# Designing a minibinder against ribosome-binding factor A

A phenylalanine sits on a loop near the C-terminal end of our target, ribosome-binding factor A from Pseudomonadota. Two tyrosines of a 72-residue helical minibinder start out resting against it, and the site extends from there across a strand and the neighbouring helices. All structures and outcomes here come from computational predictions of the interface, not from measurements.

Target sequence: MKRPVKRAFPRARRIEAAIRDSVASMVLKGELKDPRLKQIVISGVEVSRDLQVATIYFIVLGERDQGVLAEQRKALGHAAGYIQRRLAHELELRRAPELRFLVDESFEQGSRIDELLRNL

Starting binder: SEEELRRQILRIAERIRKRYGKPYAEVFLAAMEEMSEEERRKVVKELSKMPSEELGYALPWFIEYVQERRAQ

Predicted starting complex, target first:
């Protein structure tokens, strides 16, 4: 499954990149305290045309069990309010978009990469 | 040469920055700093073969690598 093509609107693209970077920073700095979120990678953000909804795509290495993915999605859902407040503040938005979290399923070669890196 | 290796590393970091954003490029660069030269050459060789959209699967490993090294 391919990641959706980015929208053509310049403001939406700037907002998408800003959200992507902000959420990635929150995850990497441990500002989302849930340990289930330490191993996710924010792979992209898609903002609706009216800027009301942001879909945040994430990648998980190695664990593709639907139970693990469901727990990670649940953890992101629990953090959504915090993430929205941080985004509204950091990006100076009047209203942060509603957040949705989807697994990025566009990758099919994770096992080759994982094998290479384990042997370092 | 060492200069060529550094150039390749920066090229990969820019690909990560464009595709996944600045924070992930910074994690990659931090991981490269913690590795030996032999490890860097091996990783760079393999990542240079990959399309940018596949680099995302390597990022969780680099995140863990950096965190483990800095916890010590």
């Amino acid at each position: 499954m391919k990641r959706p093509v980015k929208r053509a609107f310049p403001r939406a693209r700037r907002i998408e990149a800003a959200i992507r970077d902000s959420v990635a920073s929150m995850v990497l700095k441990g500002e989302l305290k849930d340990p289930r979120l330490k191993q996710i990678v924010i792979s992209g953000v898609e903002v609706s045309r009216d800027l009301q909804v942001a879909t945040i795509y994430f990648i998980v290495l190695g664990e593709r069990d639907q139970g693990v993915l469901a727990e990670q999605r649940k953890a992101l859902g629990h953090a959504a309010g915090y993430i929205q407040r941080r985004l509204a503040h950091e990006l100076e938005l009047r209203r942060a978009p509603e957040l949705r979290f989807l697994v990025d399923e566009s990758f099919e070669q994770g096992s080759r990469i994982d094998e290479l890196l384990r042997n370092l | 040469s060492e200069e060529e290796l550094r150039r390749q590393i920066l090229r990969i970091a820019e690909r990560i920055r464009k595709r996944y954003g600045k924070p992930y490029a910074e994690v990659f660069l931090a991981a490269m700093e913690e590795m030996s030269e032999e490890e860097r050459r091996k990783v760079v060789k393999e990542l240079s073969k990959m399309p940018s959209e596949e680099l995302g699967y390597a990022l969780p490993w680099f995140i863990e690598y950096v965190q483990e090294r800095r916890a010590q």

Every mutation is in the binder. Each mutant is built on and compared with the baseline, the best design so far.

## The binder's third and fourth helices

What does W61Y/E64Q do? On the binder's fourth helix, W61 lies against target L117 and L120, while E64 grazes target Q39.

Result: The pair is predicted to strengthen binding and becomes the baseline. Y61 nestles among target L61, I113, D114 and L117 and hydrogen bonds to D114, while Q64 meets target L61. Tyrosine may suit this mixed patch by offering both a ring and a hydroxyl, though the two mutations share the credit.

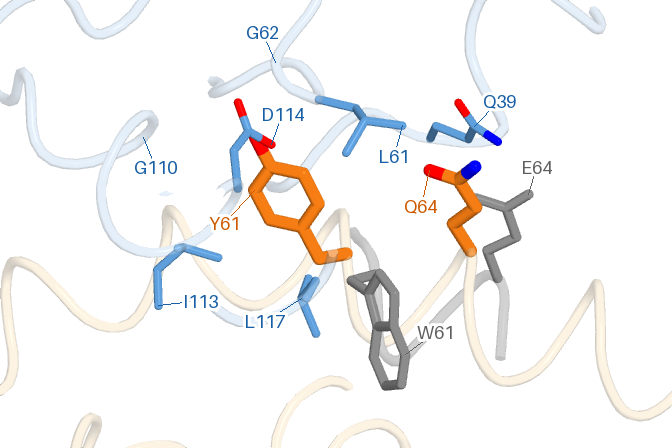
W61Y/E64Q near target L61, D114 and L117, with old side chains gray, new ones orange and target residues blue. Only one of the repeated predictions is pictured each time, with dashes for its possible hydrogen bonds; the description keeps to bonds found in a majority of the models.

How does K42L/L47F/E54H fare? On the third helix, K42 rests on target L116 and L47 brushes target I113. E54, in the following loop, leans on target F107.

Result: Predicted affinity holds level, and the baseline stays. L42 and H54 keep the same partners, and F47 only skims target L117. The greasier side chains seem to find little more to cover.

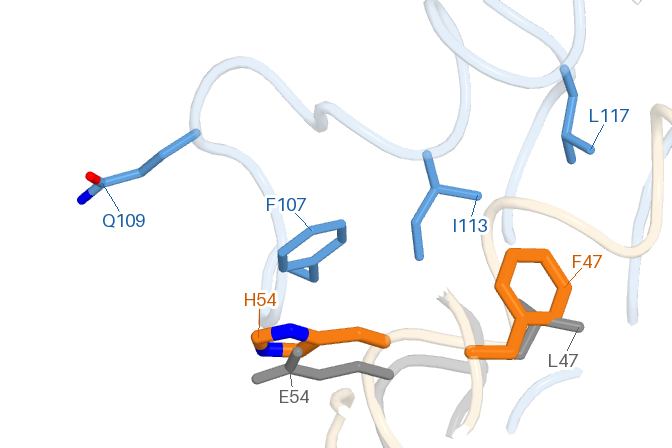
E54H and L47F with target F107, I113 and L117.

## The target strand and its surroundings

What about G21V/G56Q/Q64L? Binder G21, in the first loop, lightly touches target R20 and D21. G56 is just within reach of target V41 and I59, and Q64 contacts target L61.

Result: This mutant scores below the baseline. V21 presses on target R20 and D21, Q56 grazes target S43, and L64 stays on target L61. However, binder R19 loses its hydrogen bonds to target R20 and S43, and binder Y20 leaves S43. Replacing either glycine may shift this end of the binder.

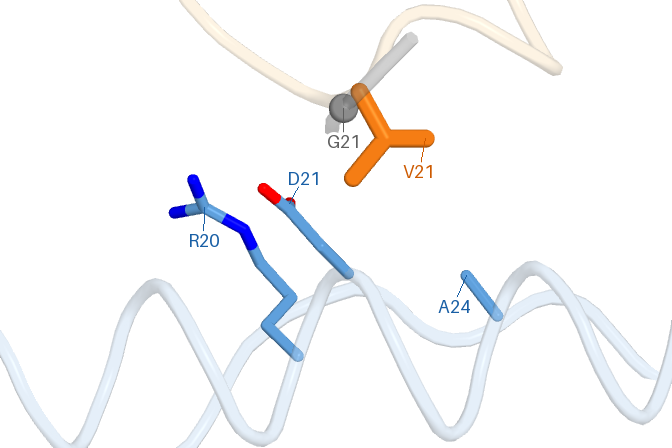
G21V beside target R20, D21 and A24.

What happens with Y24W/Y61T? Y24, on the binder's second helix, fits among target A24, L28, V41 and I42 and hydrogen bonds to the I42 backbone. Y61 spans target L61, I113, D114 and L117.

Result: Predicted affinity falls, despite a new salt bridge from binder E54 to target R112. W24 retains only target V41, and T61 only target L117. Tryptophan may be too bulky for its niche and threonine too short, but their effects cannot be separated.

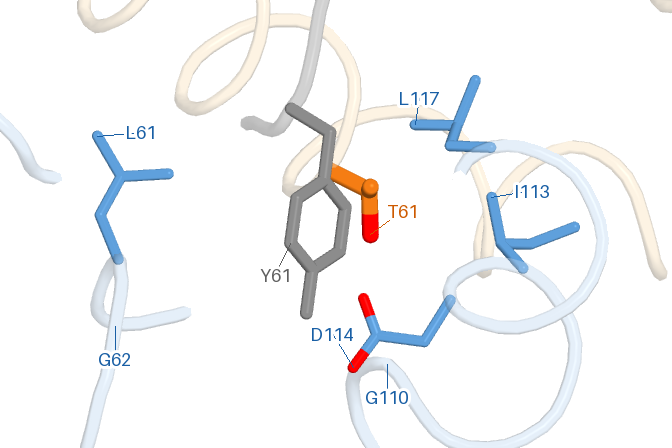
Y61T with target L61, I113, D114 and L117.

Does R17H/E54N matter? R17, on the first helix, has only a glancing contact with target R20, and E54 lies on target F107.

Result: Predicted binding is essentially unchanged. H17 has no consistent partner and N54 hardly reaches target F107, which suggests that neither original side chain contributes much.

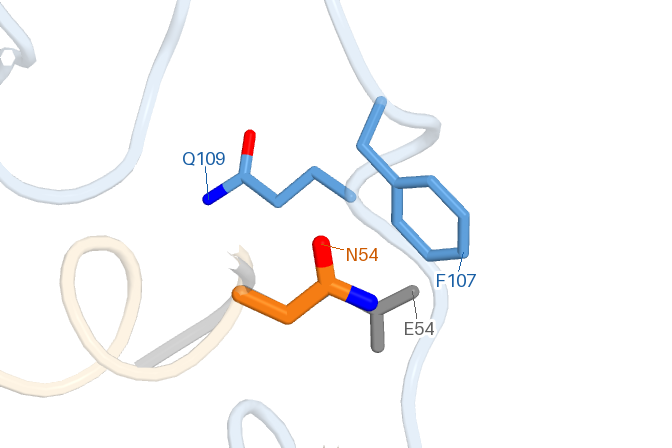
E54N near target F107 and Q109.

Where does R19E/Y20F/E54R land? Binder R19 hydrogen bonds through its backbone to target R20 and also bonds to the target S43 backbone. Binder Y20 sits against S43, and E54 against target F107.

Result: It scores alongside the baseline. E19 and R54 make only faint contact, but F20 covers target S43 and F107 and forms a backbone hydrogen bond to target R20. That may offset the bonds lost at position 19.

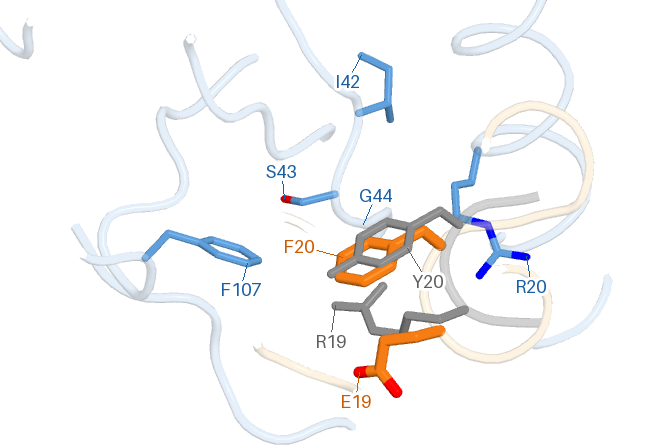
Y20F and R19E around target R20, S43 and F107.

What comes of P23R/E39Y/E46D? P23, early in the second helix, rests on target A24 and S25. On the third helix, E39 touches target L120 and E46 touches target L116.

Result: The mutant scores far below the baseline, and the prediction cannot place it reliably on the target. Losing a compact proline that favors the start of a helix could be responsible, but so could either other mutation.

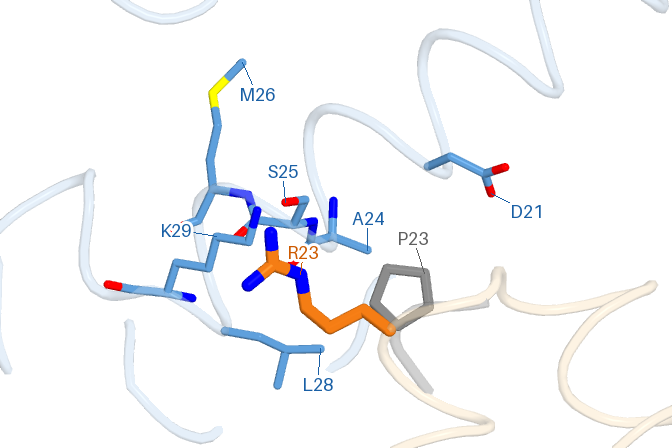
P23R, with the mutant overlaid on the earlier design's pose, near target D21, A24 and S25.

How does G21A/Q64L compare? G21 skims target R20 and D21, while Q64 lies against target L61.

Result: Predicted affinity barely moves. A21 meets target R20, and L64 loosens its contact with target L61. Since Q64L is tolerated here, the earlier decline with G21V/G56Q/Q64L more likely involves the valine or G56Q.

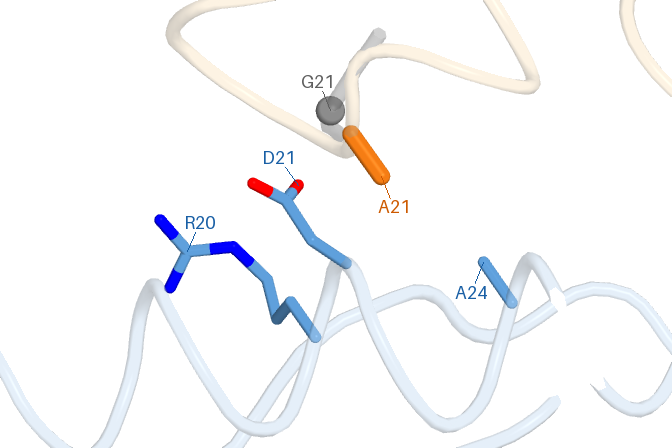
G21A next to target R20, D21 and A24.

What is the effect of Y24F/E54M? Y24 has its ring among target A24, L28, V41 and I42, with a hydrogen bond to the I42 backbone. E54 contacts target F107.

Result: The two designs score about the same. F24 keeps all the ring's partners without the hydrogen bond, and M54 remains on target F107. The fit of the ring appears to matter more than its hydroxyl.

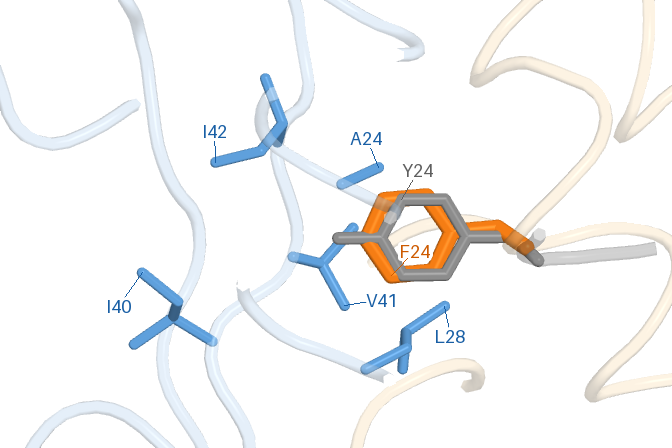
Y24F among target A24, L28, V41 and I42.

## The target's C-terminal helix

What does E39L/E54T change? Binder E39 sits on target L120, just past the end of this helix, and E54 sits on target F107.

Result: Predicted binding is no stronger or weaker. L39 reaches target L116 as well as L120, while T54 has no lasting contact. Elsewhere, binder F62 and Y65 pick up target I113 and L117 as binder M50 and Y61 let them go, so gains and losses may cancel.

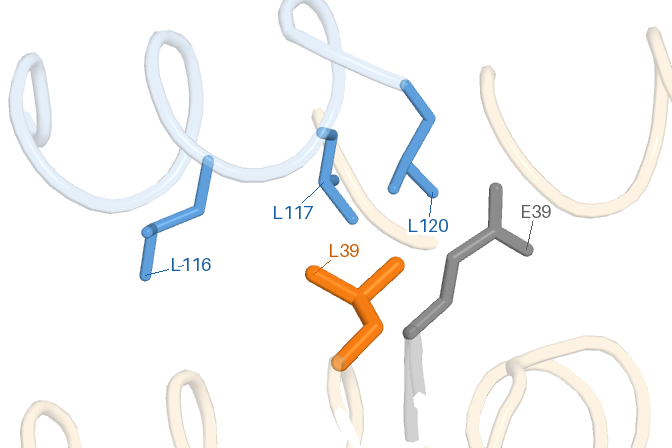
E39L facing target L116, L117 and L120.

And A58R/Y61A? On the fourth helix, A58 touches target I113. Y61 covers target L61, I113, D114 and L117 and hydrogen bonds to D114.

Result: The combination is predicted to weaken binding. R58 forms a salt bridge with target D114 and hydrogen bonds to target S111 and the E108 backbone, but A61 scarcely reaches the tyrosine's partners. The new polar contacts apparently cannot replace the ring's packing.

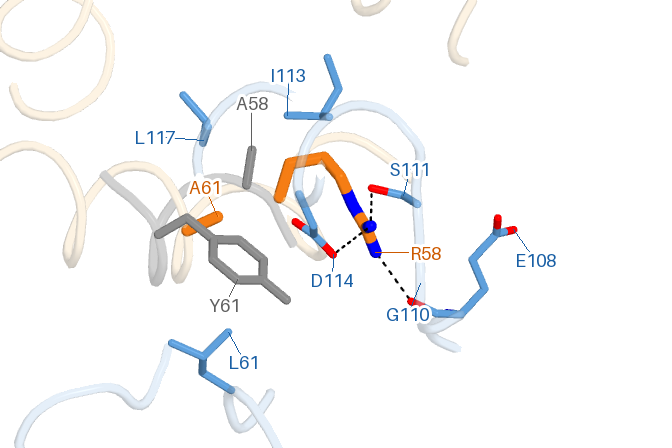
Y61A and A58R with target E108, S111, I113, D114 and L117.

## Around target L28

How does Y24D/E39V turn out? Y24 occupies the niche formed by target A24, L28, V41 and I42, and E39 contacts target L120.

Result: Predicted affinity falls steeply, and no dependable binding pose emerges. A short, charged aspartate is a poor match for that nonpolar niche, making it the likelier cause, although E39V is not tested alone.

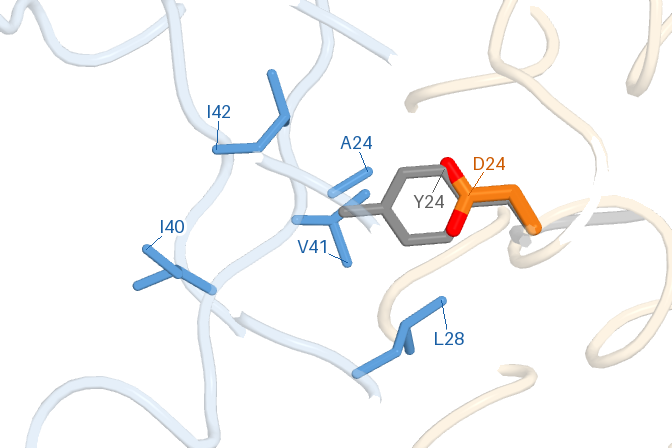
Y24D with target A24, L28, V41 and I42.

What follows from K22E/Q67R? K22, on the second helix, brushes target D21. Q67, late in the fourth helix, brushes target Q39.

Result: Predicted affinity rises, and both mutations enter the baseline. E22 still only grazes target D21, whereas R67 hydrogen bonds to the backbone of target L28 and K38. Arginine's long reach and its ability to donate to backbone carbonyls offer a plausible explanation, though K22E may contribute.

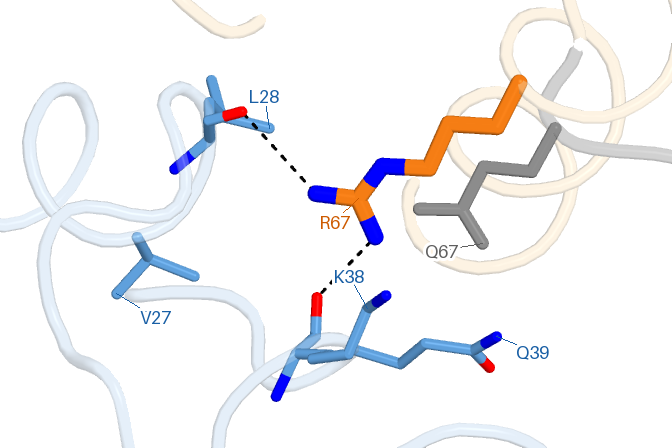
Q67R near target V27, L28, K38 and Q39.

What about Y61N/R67F? Y61 now lies on target L61, D114 and L117, still bonded to D114. R67 holds the backbone of target L28 and K38.

Result: The mutant scores below the baseline. N61 keeps only target L117, and F67, whose side chain cannot donate hydrogen bonds, just skims target L28. Either loss could explain the decline.

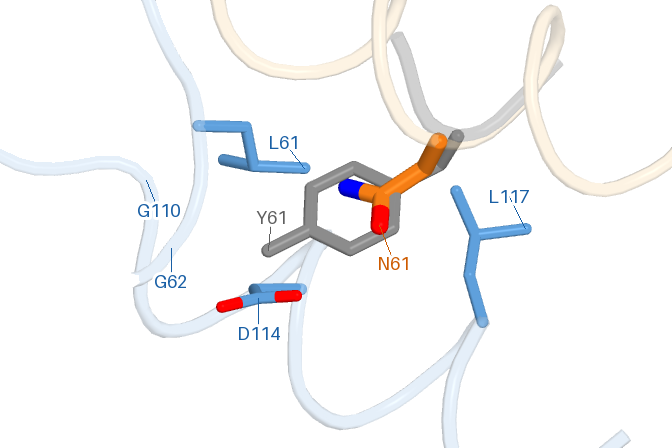
Y61N with target L61, D114 and L117.

## The binder's fourth and second helices

What does A58S/P60A/F62M do? All three sit on the fourth helix. A58 now only brushes target I113 and L117, P60 rests on target V41 and L61, and F62 lies on target L117.

Result: The trio is predicted to strengthen binding greatly and becomes the baseline. S58 tucks against target I113 and hydrogen bonds to target D114. A60 keeps target L61, M62 keeps target L117, and binder E46 gains a salt bridge to target R112. Removing a proline may let the helix settle while serine supplies a short polar link, but no mutation is isolated.

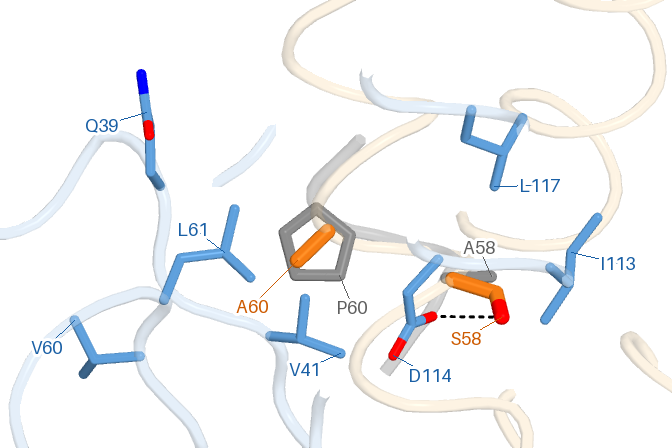
P60A and A58S with target V41, L61, I113 and D114.

How does K18E/Y24N fare? K18, on the first helix, makes a backbone hydrogen bond to target R20. Y24 packs among target A24, L28, V41 and I42.

Result: Predicted affinity drops sharply. E18 preserves the backbone bond, but N24 hardly touches the niche, and binder Y20 loses its own bond to target R20. The missing ring is the probable cause.

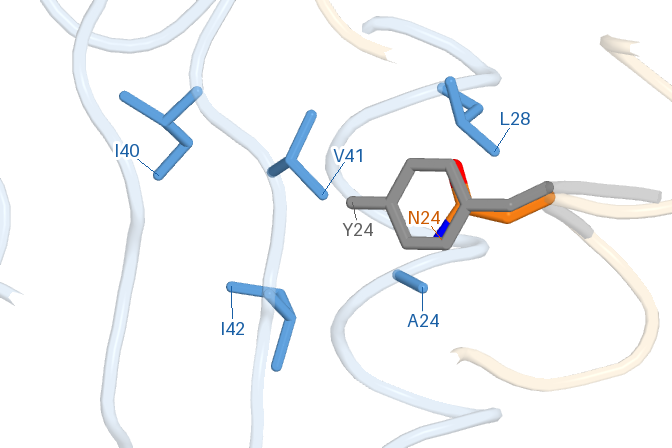
Y24N amid target A24, L28, V41 and I42.

What happens with E22D/Y24T/M62E? E22 grazes target D21, Y24 fills the niche beside target L28 and V41, and M62 rests on target L117.

Result: The mutant scores far below the baseline, with no trustworthy pose. The outcome fits the other mutants that lose the ring at position 24, though placing a charge against target L117 could also hurt.

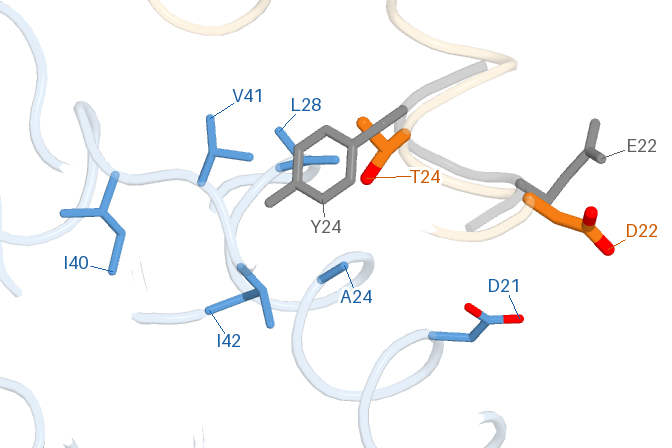
Y24T and E22D near target D21, A24, L28 and V41.

## What this target wants

The best design carries K22E/A58S/P60A/W61Y/F62M/E64Q/Q67R. It scores far above the starting binder, and its interface is predicted with confidence.

Final binder: SEEELRRQILRIAERIRKRYGEPYAEVFLAAMEEMSEEERRKVVKELSKMPSEELGYSLAYMIQYVRERRAQ

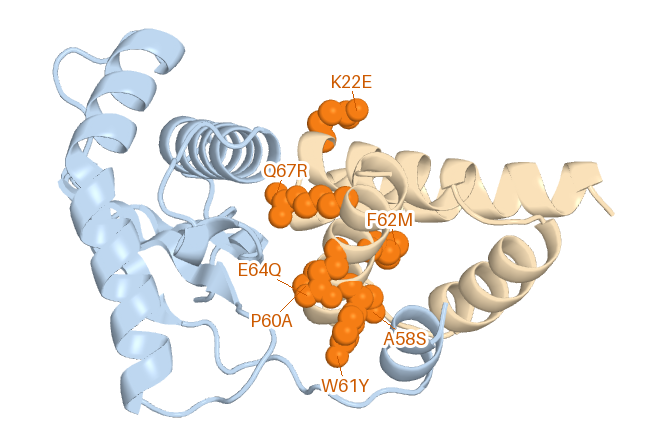
The final complex, with the target pale blue, the binder pale orange and side chains that differ from the start as orange spheres.

The predictions favor two aromatic anchors on the binder. Position 24 suits tyrosine or phenylalanine, seated among target A24, L28, V41 and I42. Position 61 suits tyrosine, which in the final model spans target L61, D114, L117 and R118 and hydrogen bonds to R118. Every mutant with a small or polar non-aromatic residue at either position scores lower, as does the one with W24, although each carries other mutations too.

Around these anchors, the favored design lays binder V43, L47, M50 and M62 over the nonpolar face formed by target I113, L116 and L117, and binder Y20 and Y57 against target F107. Its polar links include binder S58 to target D114, binder E46 to target R112 and binder R67 to the target K38 backbone. Alanine at binder position 60 belongs to the largest predicted gain.

Binder position 54 accepts many side chains with little predicted effect. More tentatively, the predictions favor keeping binder positions 21 and 56 small and avoiding the P23R/E39Y/E46D combination.